# Designing a minibinder for ribosomal protein uS4

The target is bacterial small ribosomal subunit protein uS4, possibly a single domain of it: MRYTGPKKKLCRREGVNLFGTEKYDLTKSNRTPLRSRKSSEYGIQLRKKQLAKRMFGLSEKQFASYFKKAQKSKAEGTTGEKMMQFLELRLDNVIYRANFARTRIQSRQFVSHAHFTLNGVKVDVPSILVKTGDVISLRDKLKESPLYKSLLEELEEFSKSNKGKVSACKWIEVDSKKLTITIKAIPSKEDFEQIIDIQRIVEFYSK

The starting design is an 80-residue minibinder: GEEKVKESVEDLLKRLKSLANYFGAEMSLEVKVDEKGNIVFEVTIKVGGKTFTFVEKYTEDVVDELVYEIYMFLEDYKNQ

The site on the target includes a helical face bearing K61, Q62, S65, Y66 and K69, a further helix bearing S112, the strand residue L118, and a mostly loop stretch from K122 to K131. The structures and effects described here come from computation and remain unverified by experiment.

Each trial makes one replacement in the binder and compares it with the reference, the best design up to that point.

## The binder's first helix

What happens when R15 gives way to lysine?

R15K is expected to help greatly, and it becomes the reference. The starting design has no reliable placement on the target, whereas K15 hydrogen-bonds to the backbone and side chain of the target's S112 and rests against S112 and D124. Both arginine and lysine are positive, so the slimmer lysine may simply fit better here.

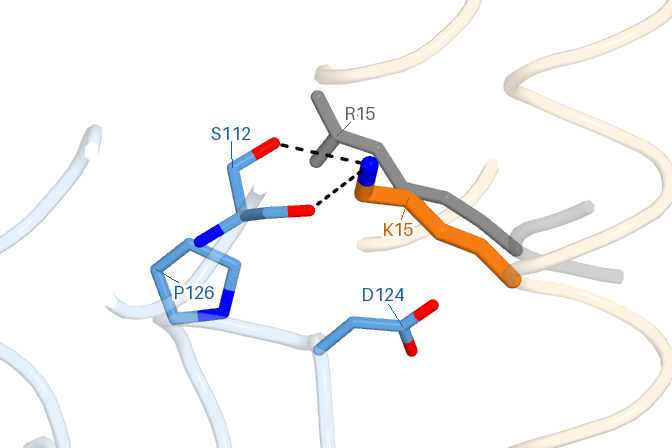
R15K near the target's S112, D124 and P126, with the old side chain gray, the new one orange and target residues blue. Here and below, any dashes link polar atoms that lie close in one sampled model; the description keeps to bonds found in a majority of the models.

How does Y22F, which removes a hydroxyl group, compare?

It ranks far lower, and tyrosine stays. Either ring lies against the target's L118, so the contacts do not explain the difference.

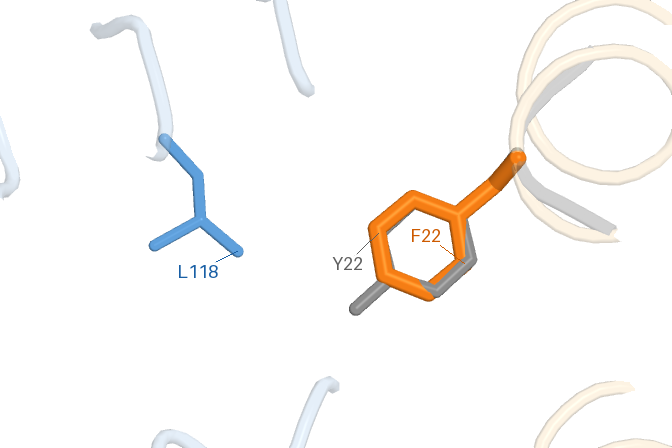
Y22F beside the target's L118, with the old binder overlaid on the new pose.

## Charged and nonpolar side chains along both helices

What does M72D do in the binder's second helix?

The replacement is predicted to be deleterious and is dropped. M72 nestles against the target's Y66, K69 and L129, while aspartate offers only a salt bridge to K69. Elsewhere, the binder's E65 gains contact with the target's K61 but loses its hydrogen bond to Q62, and the binder's K15 loses its bond to the S112 backbone. The new charge pair apparently cannot make up for the lost packing and hydrogen bonds.

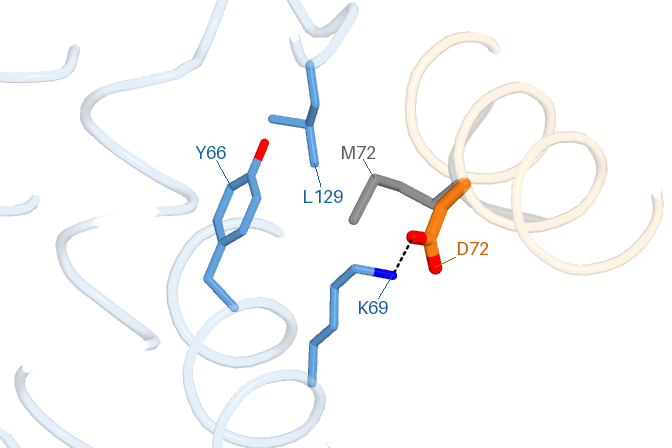
M72D with the target's Y66, K69 and L129.

What is the effect of reversing a charge with K15E?

K15E is expected to hurt badly, so lysine is retained. The binder adopts a different pose, in which position 15 leaves the target's S112 and D124. The glutamate forms salt bridges with the target's K49 and K53, but also presses against the like-charged E60. An acid is probably ill suited to the original spot beside D124.

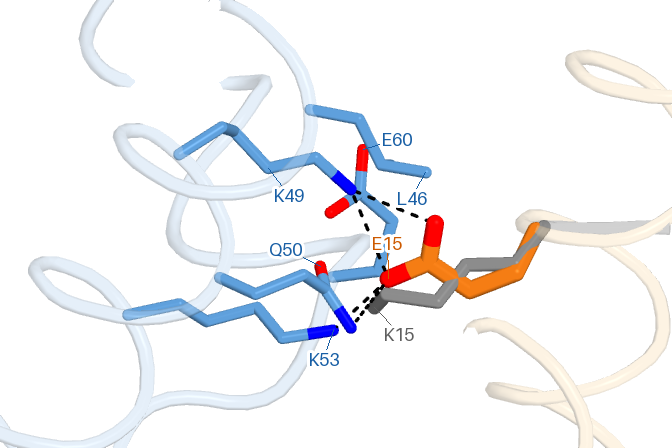
K15E with the target's L46, K49, Q50, K53 and E60, the old binder overlaid on the new pose.

How does the design respond to Y22E?

It ranks far below the reference, which is unchanged. Tyrosine leans on the target's L118, but with glutamate the model finds no convincing pose. A charged group may be a poor neighbour for that nonpolar side chain.

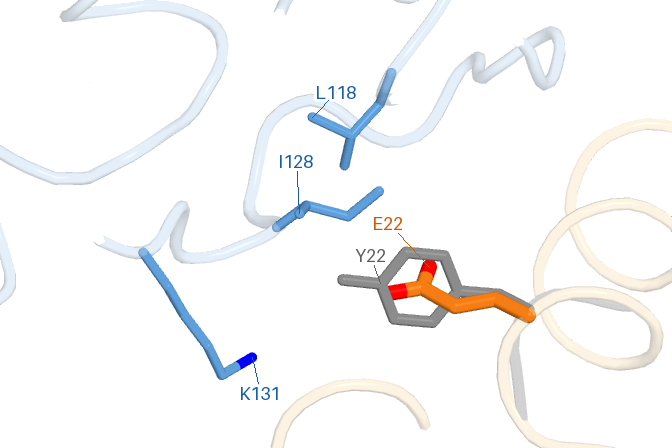
Y22E near the target's L118, I128 and K131, with the variant superimposed on the earlier pose.

What comes of swapping an acid for its amide with E69Q?

The design ranks lower, and glutamate stays. The binder's E69 forms a salt bridge with the target's K61, which glutamine only grazes. The binder's E65 also loses its hydrogen bond to the target's Q62. Since the two side chains have similar shapes, the negative charge is probably what matters.

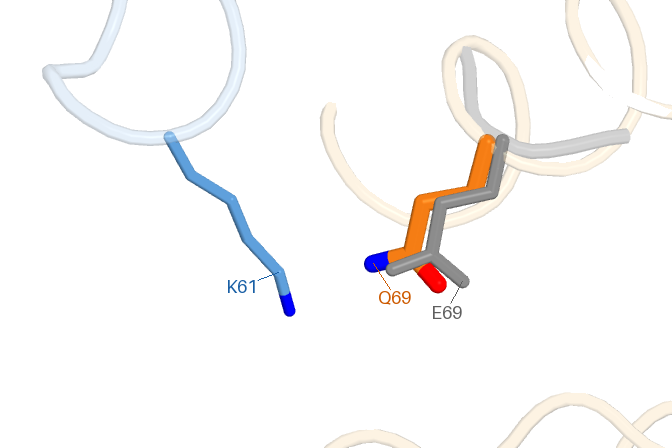
E69Q next to the target's K61.

What about E75M, farther along the second helix?

This replacement is predicted to be strongly deleterious and is set aside. E75 pairs with the target's K131, and the methionine variant cannot be placed with confidence. The uncharged side chain cannot form that salt bridge, which may help hold this end of the helix in position.

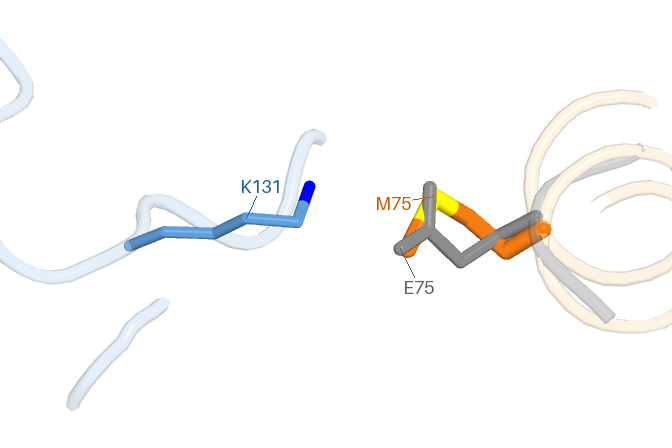
E75M near the target's K131, with the variant superimposed on the earlier pose.

How does E69K fare?

It is expected to hurt severely, leaving the reference as it is. The salt bridge to the target's K61 is no longer possible, and no dependable pose emerges. Lysine would bring one positive charge up to another, which may explain why the penalty is larger than for neutral glutamine.

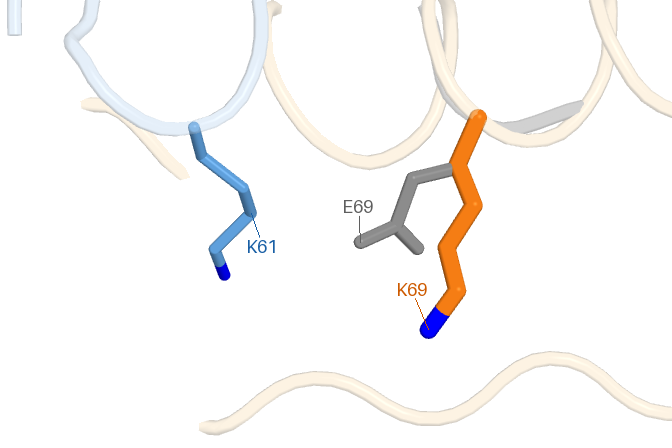
E69K beside the target's K61.

## The target's loop and the neighbouring helical face

What does an extra methyl group do in S18T?

S18T ranks higher and joins K15 in the new reference. Serine hydrogen-bonds to the target's D124. Threonine keeps that bond and also packs against V123 and V125, so the likely benefit is added nonpolar contact with the hydroxyl still in place.

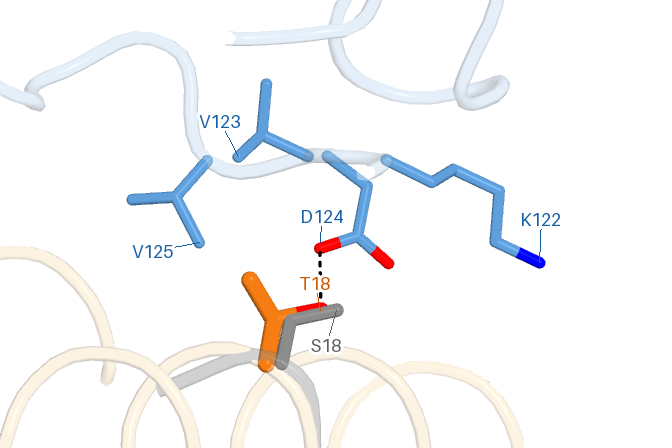
S18T with the target's K122, V123, D124 and V125.

What follows from Y68F in the second helix?

The replacement is predicted to be beneficial and is carried forward. Both rings sit against the target's Q62, S65, Y66 and S127. Phenylalanine gives up tyrosine's hydrogen bonds to S65 and the Q62 backbone, and the binder's K15 loses its bond to the S112 side chain. Ring packing seems to be enough here, although the contacts do not reveal why the design improves.

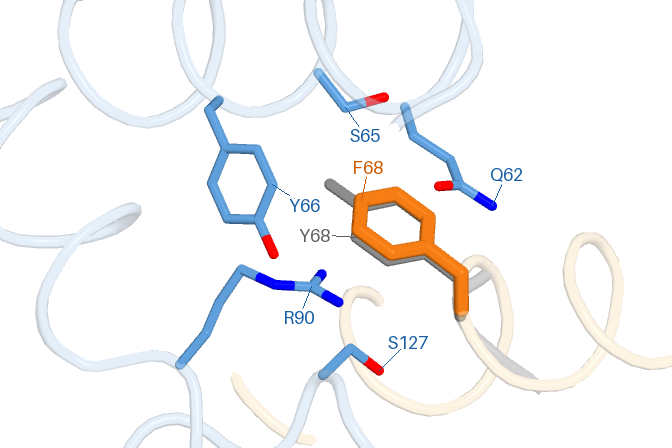
Y68F among the target's Q62, S65, Y66, R90 and S127.

How does isoleucine compare with threonine in T18I?

T18I is expected to hurt, so threonine remains. Isoleucine touches the target's K122, V123 and D124, but gives up the hydrogen bond to D124 and the packing on V125. The binder's K15 gains a salt bridge to D124, seemingly too little to offset those losses.

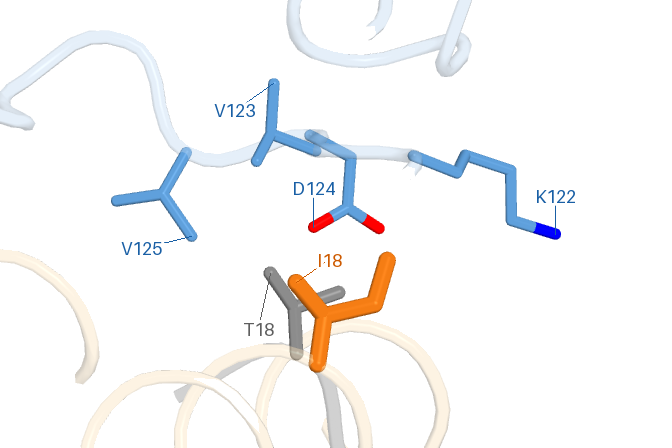
T18I alongside the target's K122, V123, D124 and V125.

What happens with a flexible side chain in Y22M?

The replacement is predicted to be neutral, and the reference keeps tyrosine. By now Y22 only brushes the target's L118, I128, L129 and K131, while methionine settles against I128. In this version of the binder, position 22 appears to need neither a ring nor a hydroxyl.

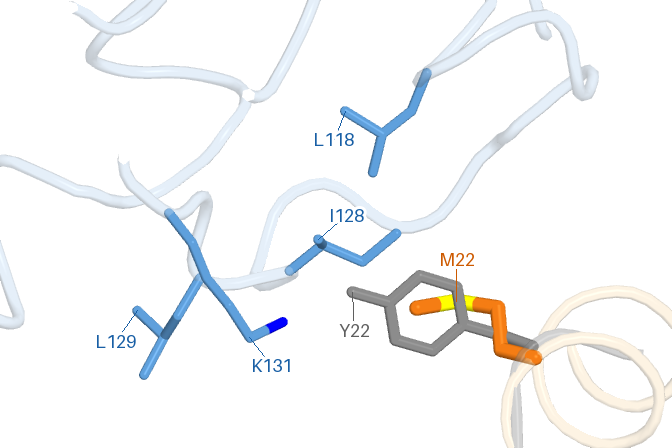
Y22M with the target's L118, I128, L129 and K131.

What does the longer polar side chain of T18Q bring?

The design ranks much lower and is not kept. Glutamine still contacts the target's V123, but it loses V125 and hydrogen-bonds to the backbone of D124 in place of threonine's bond to that residue. Together with the serine and isoleucine results, this suggests a preference for a short side chain that combines a hydroxyl with some nonpolar bulk.

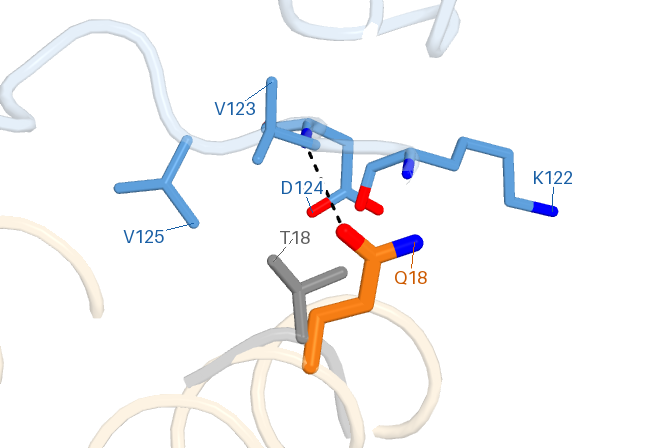
T18Q beside the target's K122, V123, D124 and V125.

## Both helices along the target's D124 to S127

How does K15E behave with T18 and F68 present?

It is again predicted to be highly deleterious, and lysine stays. K15 hydrogen-bonds to the backbone of the target's S112 and lies against S112 and D124, whereas the glutamate variant has no reliable pose. Glutamate cannot donate that hydrogen bond and would probably be repelled by D124.

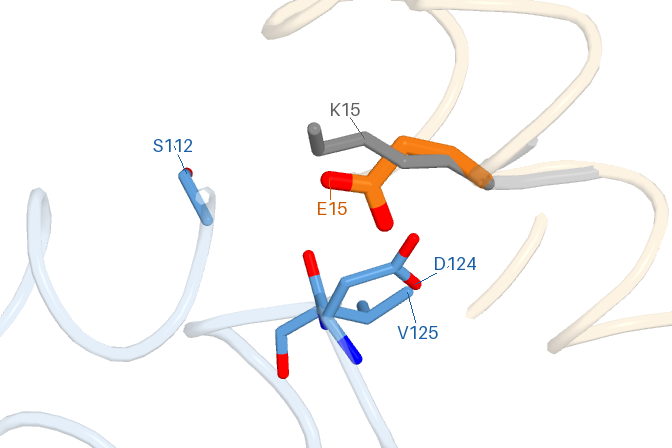
K15E near the target's S112, D124 and V125, with the variant superimposed on the earlier pose.

What changes with the polar ring of F68H?

The design ranks about level with the reference, so phenylalanine is retained. Histidine still packs on the target's Q62 and Y66, and replaces packing on S65 and S127 with hydrogen bonds. The backbone of the binder's D64 gains a bond to the target's Q62 as the binder's E65 loses one, and the binder's M72 picks up contact with the target's S65. These exchanges appear to balance out.

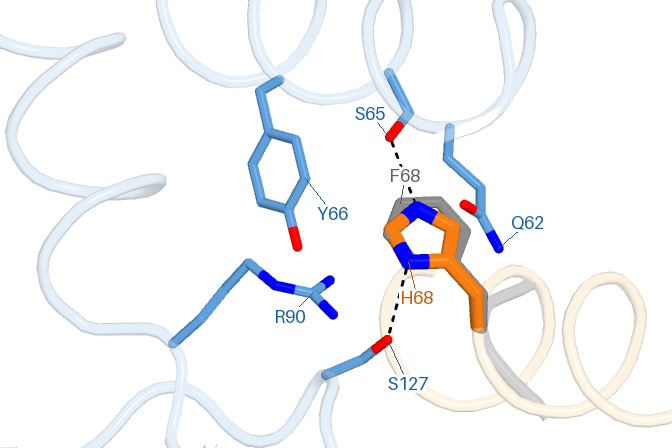
F68H among the target's Q62, S65, Y66, R90 and S127.

What is the result of enlarging a nonpolar side chain with V67F?

V67F is expected to hurt greatly and is discarded. Valine sits against the target's V125, but with phenylalanine the binder has no convincing placement. There is probably too little room for the ring.

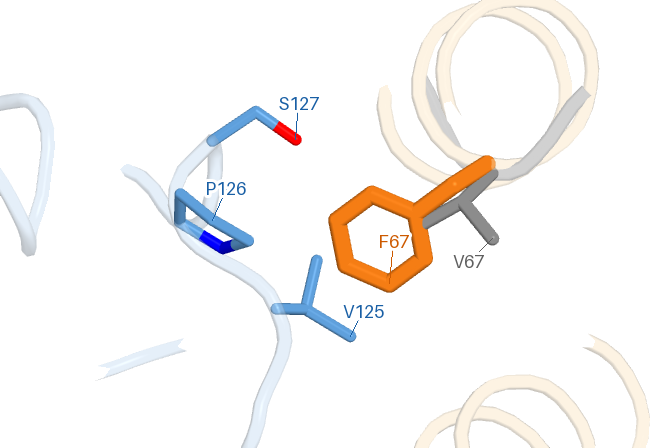
V67F near the target's V125, P126 and S127, with the variant superimposed on the earlier pose.

## The complex as a whole

The best design carries R15K, S18T and Y68F, ranks far higher than the start and has a confidently predicted interface: GEEKVKESVEDLLKKLKTLANYFGAEMSLEVKVDEKGNIVFEVTIKVGGKTFTFVEKYTEDVVDELVFEIYMFLEDYKNQ

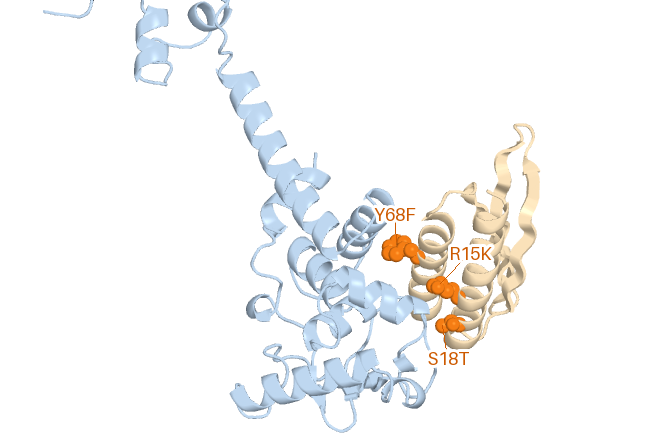
The final complex, with the target pale blue, the binder pale orange and the side chains that differ from the start as orange spheres.

On the binder's first helix, the predictions favor lysine at 15, against the target's S112 and D124, and threonine at 18, bonding to D124 and packing on V123 and V125. The binder's L19 and compact V67 also meet V125. Position 22 accepts tyrosine or, in the later design, methionine.

On the second helix, they favor phenylalanine or histidine at 68, against the target's Q62, S65, Y66 and S127, and methionine at 72, against Y66 and K69. The binder's Y71, never varied, lies along the target's S127 to L129 and hydrogen-bonds to the L129 backbone.

Acidic side chains complete the modelled interface. The binder's E56 and E69 pair with the target's K61, its E75 and D76 now pair with the target's K69, and its D64 and E65 hydrogen-bond to Q62. Of these, only E69 and E75 are tested, and the predictions favor keeping both negative.

The choices predicted to be worth avoiding are arginine or glutamate at 15, isoleucine or glutamine at 18, phenylalanine or glutamate at 22, a bulky ring at 67 and aspartate at 72.